Designing a minibinder against a DUF4333 domain-containing protein

The target is a DUF4333 domain-containing protein from an Acidimicrobiaceae bacterium, and the sequence used here may cover just one domain of it.

Target sequence: MTILMAILLLASGCGSKPAFKDEVAKIIHGRCVVALEQQADSVASLLEAELSIADACTCAVDLVAENYEVIDLTMMGDETMDIVLTNAGRTCTDRLTG

The starting binder, 83 residues long: DEERRRKRRLRREMRRFFRRNPEARELFYNYFRDFFRQYGADDFDFLYEEDADYDIDEAEEAFAAFVLAYNDPNGRFRRFLRA

In silico complex, binder last:
């Protein structure tokens, strides 16, 4: 199962378009941590799974990169950015703890 | 054509951003000084030329990283602007 999933990801080219580059990724990750730590249910789920908020936000950065181009992020207001990152963080928490 | 479209969009977004935030022009140039110097530029006006030859991936990353840092309420620019 794990080997097959890895082969499918490589064959589909999931890594062909890179995630956000270092500086953008760092900024988004930091904002995700601040947003997700306000979500008590996510924090509790991560703690039970022996995972950190930072772990969930690493996943969230990749999820945002899948759905947004880097230039799209320049057009978001602070409220929209926080909603997007909260949703990505909660989604990633569910994936990591489910 | 894809590269040309991306450069057009970048120019449009940069014009919008720096019209709304004129004080940010000098900050952007200073933060990415090495990027601009590789093109022999004293400012970023060369990016506005239609046929300008530059790395669109690098330019988008530089502008986006700056805008995100500039707008971050807990970021370094927010603290300096308040001081």
């Amino acid at each position: 199962m794990t080997i097959l999933m890895a082969i499918l990801l490589l064959a589909s080219g999931c890594g062909s378009k890179p995630a956000f580059k270092d500086e953008v990724a760092k900024i988004i990750h930091g904002r995700c941590v601040v947003a997700l730590e306000q979500q008590a249910d996510s924090v509790a789920s991560l703690l039970e799974a022996e995972l950190s908020i930072a772990d969930a936000c690493t996943c969230a950065v990749d999820l945002v990169a899948e759905n947004y181009e880097v230039i799209d992020l320049t057009m978001m207001g602070d409220e929209t950015m926080d909603i997007v990152l909260t949703n990505a963080g909660r989604t990633c928490t569910d994936r990591l703890t489910g | 054509d894809e590269e040309r479209r991306r450069k057009r969009r970048l120019r449009r977004e940069m014009r919008r951003f720096f019209r709304r935030n004129p004080e940010a022009r000098e900050l952007f140039y200073n933060y990415f000084r090495d990027f601009f110097r590789q093109y022999g530029a004293d400012d970023f006006d060369f990016l506005y030329e239609e046929d300008a030859d530059y790395d669109i991936d690098e330019a988008e990353e530089a502008f986006a990283a700056f805008v995100l840092a500039y707008n971050d309420p807990n970021g370094r620019f927010r603290r300096f602007l308040r001081a």

The site is mostly helical and draws on two stretches of the target. One carries K21, E23, V24 and I27, and the other runs from V70 to M75. The binder begins with its third helix across both stretches, while its first helix reaches the target's I71, D72 and M75. All structures and binding outcomes here are computed, not measured. Each mutant is made from, and compared with, the best design so far, called the parent.

1. The first mutant changes E to R at position 61 and A to K at position 65, and the predicted effect is strongly negative. In the parent, the binder's E61 lies against the target's K21 and V24 and hydrogen bonds to the V24 backbone, while A65 touches the target's E23. The mutant cannot be placed reliably. Two long, positive side chains may crowd this spot or repel K21, though the swaps cannot be judged separately.

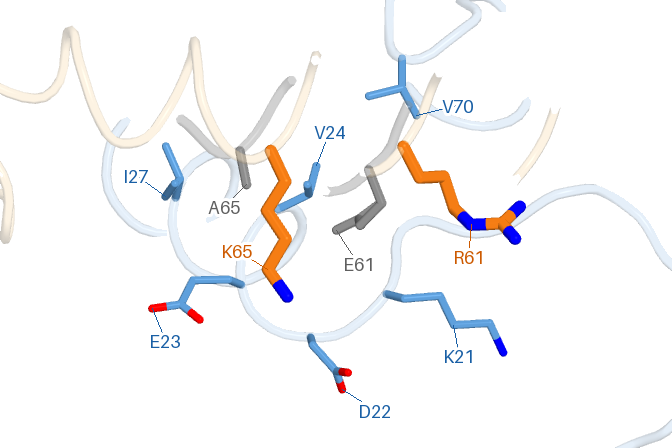
The swaps at binder positions 61 and 65 near target K21, E23 and V24, with old side chains gray, new ones orange and target residues blue. These views use one predicted model apiece and draw its polar contacts as dashes; the text goes by what most predictions agree on, which may be fewer bonds.

2. With F to Y at position 32 and E to H at position 61, predicted affinity increases. The binder's F32, in the second helix, has no stable contact, whereas Y32, with its added hydroxyl, touches and hydrogen bonds to the target's E23. H61 still lies against the target's K21 and V24, adds V70, and hydrogen bonds to the backbone of K21 instead of V24. Either swap could account for the gain, and both go into the new parent.

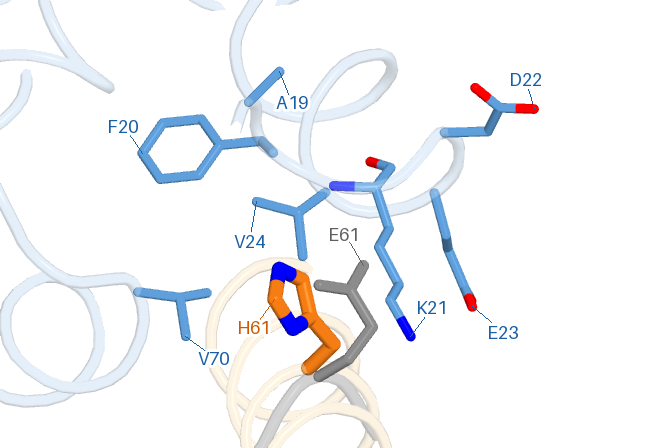
E to H at binder position 61, with target K21, V24 and V70.

3. Changing D to E at position 57 and V to P at position 67 is predicted to be very harmful. The binder's D57 makes no lasting contact, but V67 rests against the target's T74. No dependable binding mode emerges. Proline is the likelier culprit, since it lacks the backbone NH needed to continue the third helix.

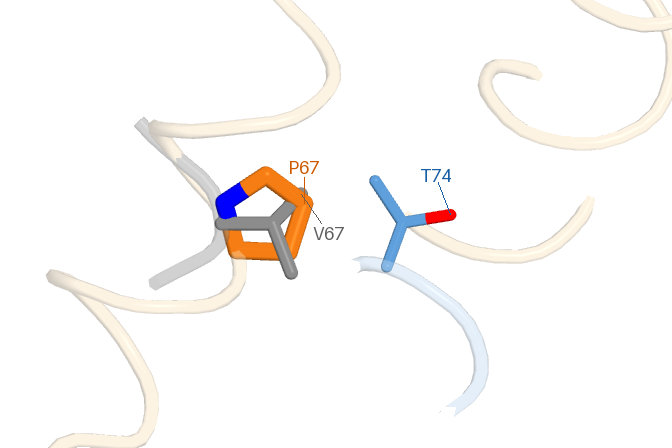
V to P at binder position 67, laid onto the parent's pose beside target T74.

4. Next come D to W at position 57 and N to Y at position 71, which together leave predicted affinity about the same. The binder's W57 picks up the target's K21, while Y71, like the asparagine before it, finds no regular partner. The binder's R76 also regains a salt bridge to the target's E23 that the starting design has. These extra contacts bring no clear benefit, and the parent stays.

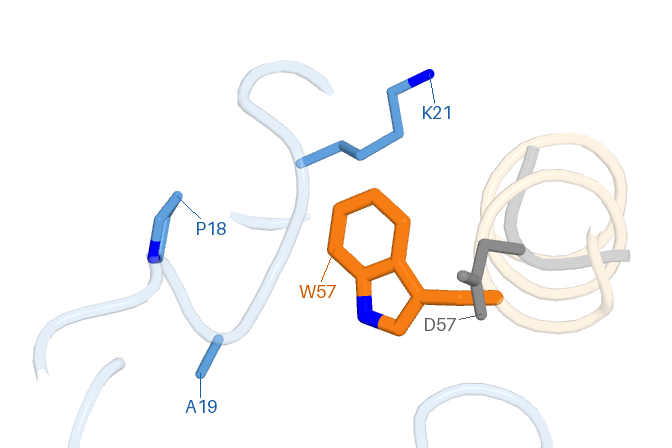
D to W at binder position 57, with target P18, A19 and K21.

5. A single swap, L to A at position 10, is predicted to be harmless. Both side chains only graze the target's I71 from the first helix, so the leucine probably contributes little to the interface. The binder's Y32 stops packing against the target's E23, with no evident cost. With no gain either, the swap is not kept.

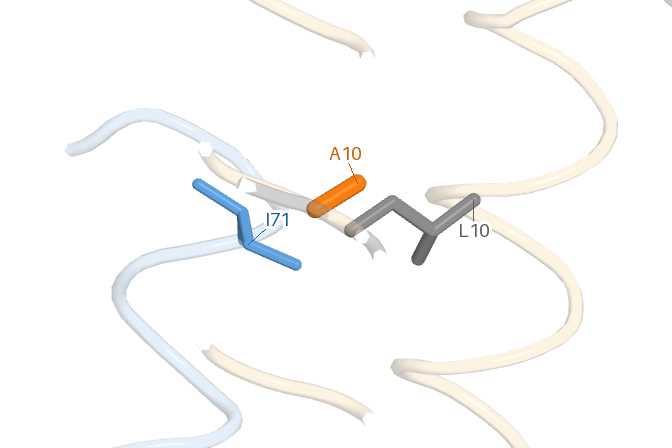
L to A at binder position 10, beside target I71.

6. A mutant with H to V at position 61 and F to H at position 63 underperforms in silico. In the parent, the binder's H61 touches the target's K21, V24 and V70, and F63 covers the target's I71 and T74. The mutant's placement is uncertain. Valine has no polar group to take over the hydrogen bond to the K21 backbone, and histidine is a more polar partner for I71, so either swap could be responsible.

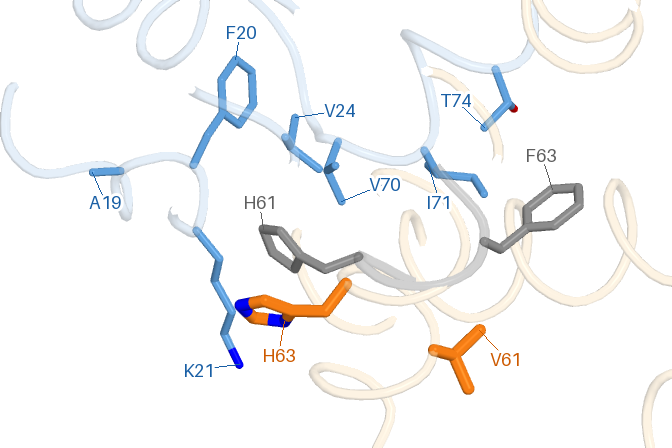
The swaps at binder positions 61 and 63, laid onto the parent's pose with target K21, V24, V70, I71 and T74.

7. For E to W at position 60, predicted affinity decreases sharply. The binder's E60 leans on the target's V70, and a hydrophobic replacement might seem a good match for a valine. Yet the tryptophan mutant has no trustworthy docked position. As this is the only swap, the loss belongs to it, perhaps because a rigid indole cannot fit where a flexible glutamate does.

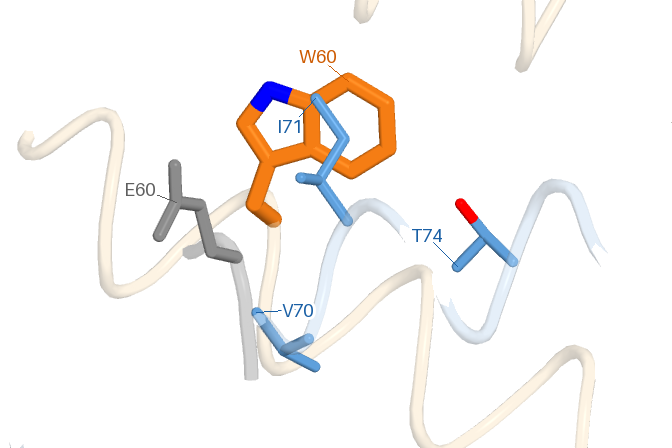
E to W at binder position 60, with target V70, I71 and T74.

8. Here the swaps are V to T at position 67 and L to M at position 68, and the predicted effect is negative. The binder's V67 sits firmly against the target's T74, but T67 only brushes it. M68 keeps leucine's contact with the target's I27 and trades L73 for V24. Both changes are conservative, yet the hold on the L73 and T74 side loosens, which suggests that exact nonpolar shape matters here.

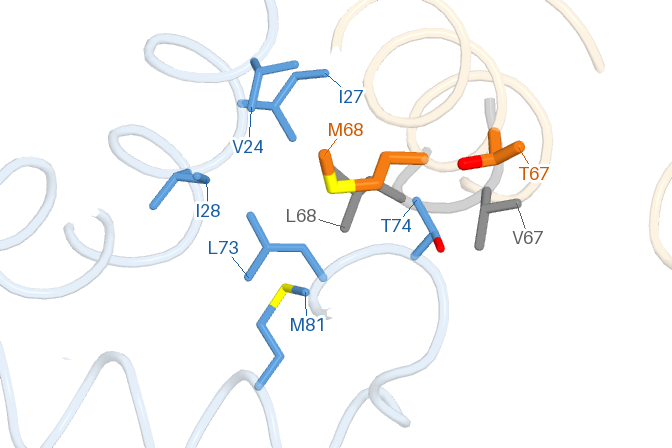
The swaps at binder positions 67 and 68, with target V24, I27, L73 and T74.

9. Combining E to T at position 13 with A to G at position 64 is predicted to be harmful. The parent's E13 lies along the target's I71 and M75, and its A64 meets the target's V70. The mutant settles into no reliable arrangement. Threonine has less reach than glutamate, while glycine removes the methyl group facing V70 and tends to weaken a helix. Either could contribute.

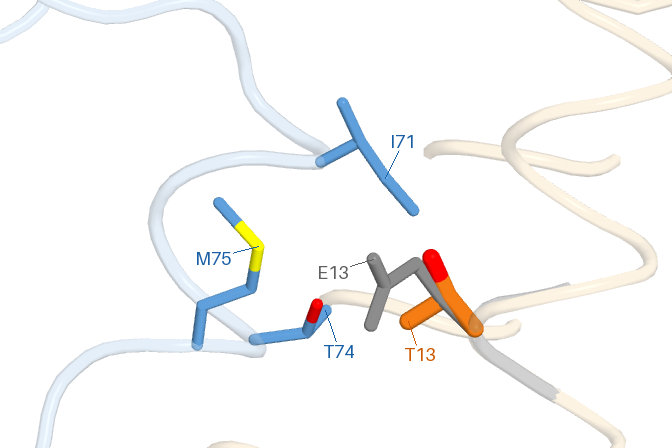
E to T at binder position 13, laid onto the parent's pose with target I71, T74 and M75.

10. With Y to F at position 32 and H to Q at position 61, the predicted effect is neutral. The binder gives up Y32's hydrogen bond to the target's E23, along with H61's contacts to the target's K21 and V24, although Q61 keeps V70. In exchange, the binder's F32, F35, Q61 and A62 gather around the target's F20. This new packing plausibly offsets the lost hydrogen bonds. The parent is retained.

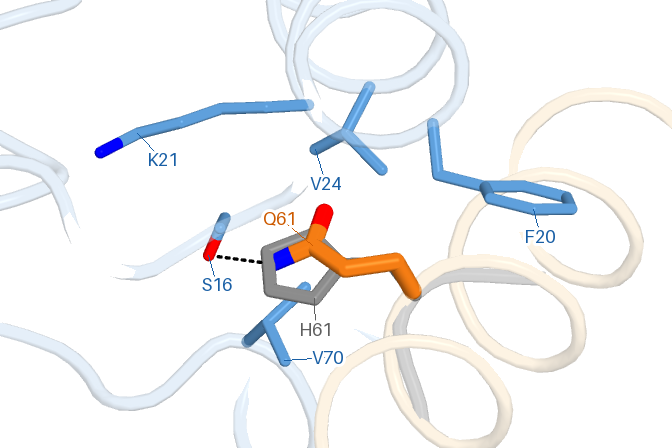
H to Q at binder position 61, with the parent laid onto the new pose near target F20, K21, V24 and V70.

11. The mutant with L to D at position 68 and R to A at position 79 underperforms badly in silico. The binder's L68 sits against the target's I27 and L73, whereas R79 is in a loop and has no consistent partner. The complex can no longer be modelled convincingly. Putting a charged carboxylate against two hydrocarbon side chains is the more likely cause.

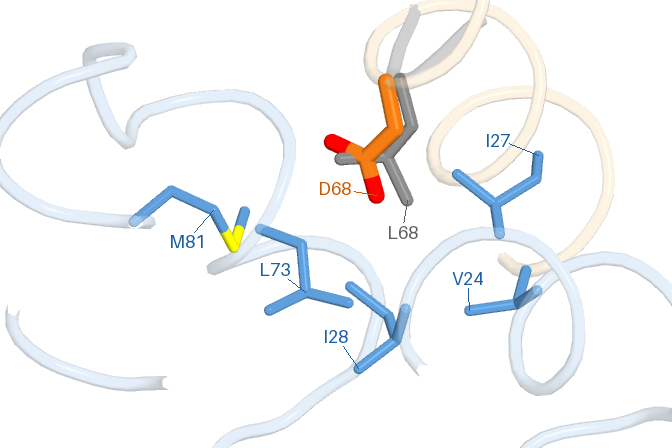
L to D at binder position 68, laid onto the parent's pose with target I27, L73 and M81.

12. When the swaps are L to Q at position 68 and N to D at position 71, predicted affinity decreases steeply. Again there is no credible binding mode. Glutamine is uncharged but still polar, a poor substitute for leucine against the target's I27 and L73. The binder's N71 has no stable contact to lose, though an aspartate there could be repelled by the target's nearby D78.

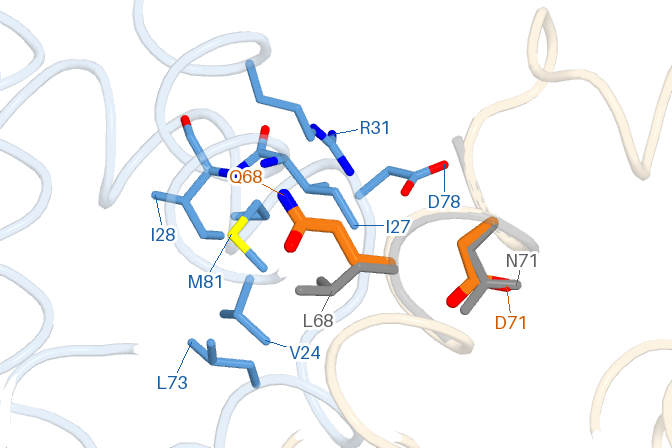
The swaps at binder positions 68 and 71, laid onto the parent's pose with target I27, L73 and D78.

13. Pairing E to I at position 13 with A to L at position 64 has a negative predicted effect, and the mutant's position on the target is unresolved. Isoleucine should be chemically compatible with the target's I71 and M75, which the binder's E13 touches. Suspicion therefore falls more on leucine, which may be too large for the space alanine occupies against the target's V70. The pairing leaves that unproven.

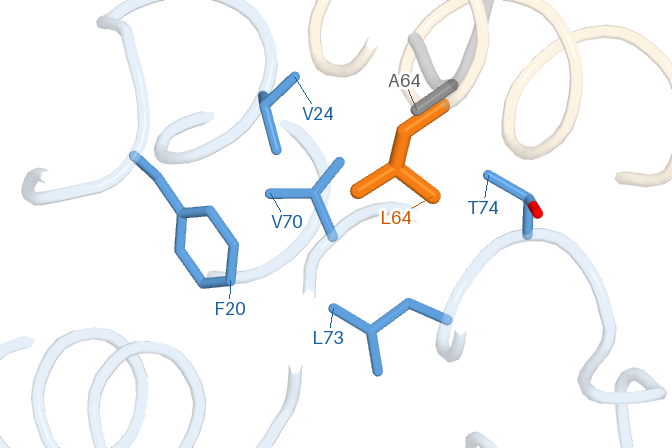
A to L at binder position 64, with target V24, V70 and L73.

14. Swapping V to S at position 67 and L to F at position 68 is predicted to be harmful. The parent's packing against the target's T74, I27 and L73 gives way to an ill-defined complex. Serine offers T74 less nonpolar surface than valine, and phenylalanine, though hydrophobic, is bulkier and flatter than leucine. As in mutant 8, fit seems to matter as well as hydrophobicity.

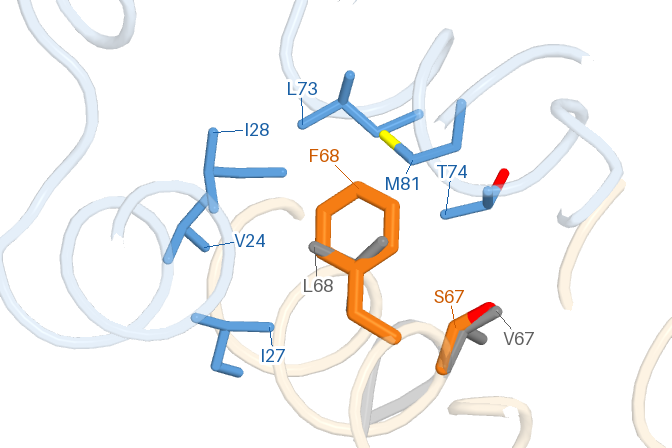
The swaps at binder positions 67 and 68, laid onto the parent's pose with target I27, L73 and T74.

15. With A to H at position 62 alone, the mutant outperforms the parent in silico by a wide margin. The binder's A62 has no persistent contact, but H62 reaches the target's E23 and hydrogen bonds to it. An imidazole NH is a natural donor to a carboxylate, and this bond is the likely source of the gain, even though the binder's Y32 stops packing against E23. This mutant becomes the parent.

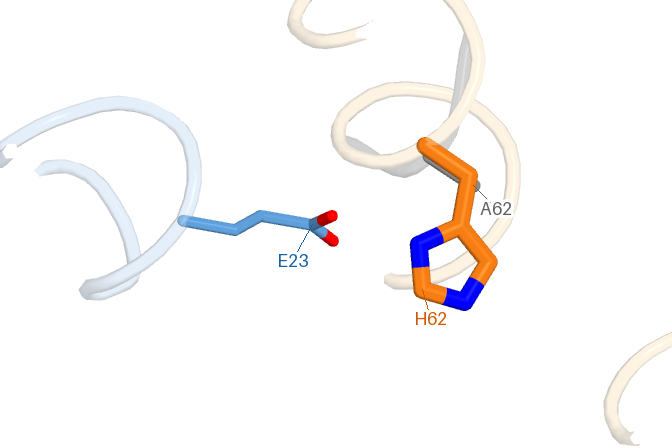
A to H at binder position 62, beside target E23.

16. Changing H to Q at position 61 and H to F at position 62 has a large negative predicted effect. The binder's Q61 keeps the target's V70 and K21, including the backbone hydrogen bond, but loses F20, E23 and V24. F62 cannot hydrogen bond to E23 and makes no lasting contact, and a new bond from the binder's Y31 to E23 does not make up the difference. Since Q61 is tolerated in mutant 10, albeit in another setting, losing H62 is probably the greater cost.

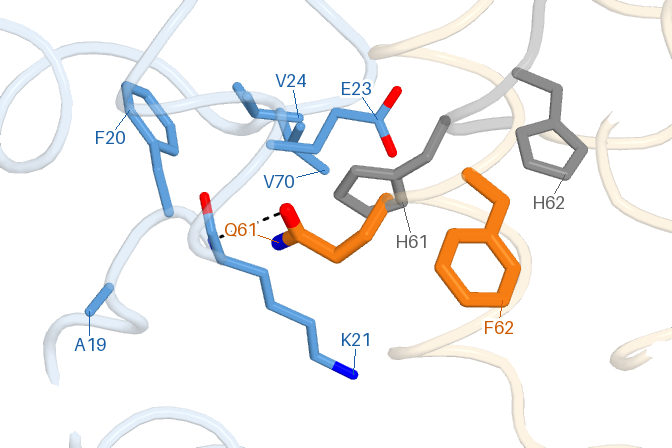
The swaps at binder positions 61 and 62, with target F20, K21, E23, V24 and V70.

17. The combination of E to V at position 13 and N to R at position 71 is predicted to be helpful. The binder's V13 keeps the contacts with the target's I71 and M75 without bringing a charge to them. Where the binder's N71 only skims the target's D78, R71 forms a salt bridge with it and hydrogen bonds to the target's M76 backbone, despite coming close to the target's positive R31. Elsewhere, the binder's E58 gains a salt bridge to the target's K21, and Y32 packs against E23 again. Neither swap can be credited alone, and both are kept.

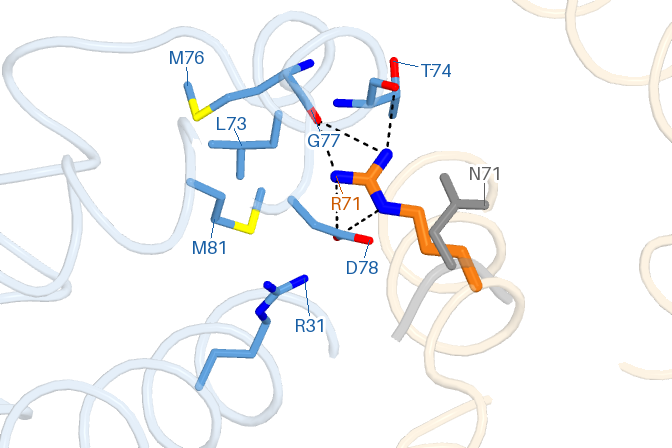
N to R at binder position 71, with target R31, M76 and D78.

Mutant 17 is the best design overall, with a well-defined modelled interface and much better predicted binding than the start. It carries V13, Y32, H61, H62 and R71.

Final sequence: DEERRRKRRLRRVMRRFFRRNPEARELFYNYYRDFFRQYGADDFDFLYEEDADYDIDEAEHHFAAFVLAYRDPNGRFRRFLRA

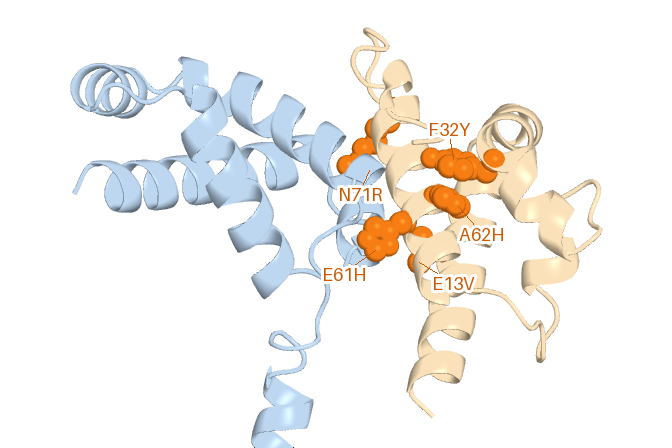
The whole final complex, with the target pale blue, the binder pale orange and side chains that differ from the start as orange spheres.

The predictions favor a binder whose third helix fits closely against the target's nonpolar patch. That means F63 against the target's I71 and T74, a small A64 against V70, V67 against T74, and L68 against I27, L73 and M81. Every mutant that alters one of these four binder positions fares worse, although each carries a second swap. The first helix supports this core with V13 against the target's I71 and M75 and a salt bridge from R9 to the target's D72. The binder's untested loop residues F77 and F80 add cover around the target's I27.

Around the core, the predictions favor well-placed polar partners. The clearest case is a hydrogen bond donor at binder position 62, here histidine, for the target's E23, which the binder's Y32 also engages. Histidine at position 61 suits the target's K21 backbone and neighboring valines, and arginine at position 71 suits the target's D78 and M76 backbone. Binder positions 10 and 57 appear more forgiving. The predictions argue against tryptophan at position 60 and, less directly, against proline within the third helix, polar side chains at 67 or 68, a change of size at 64, phenylalanine at 62, and paired positive charges at 61 and 65.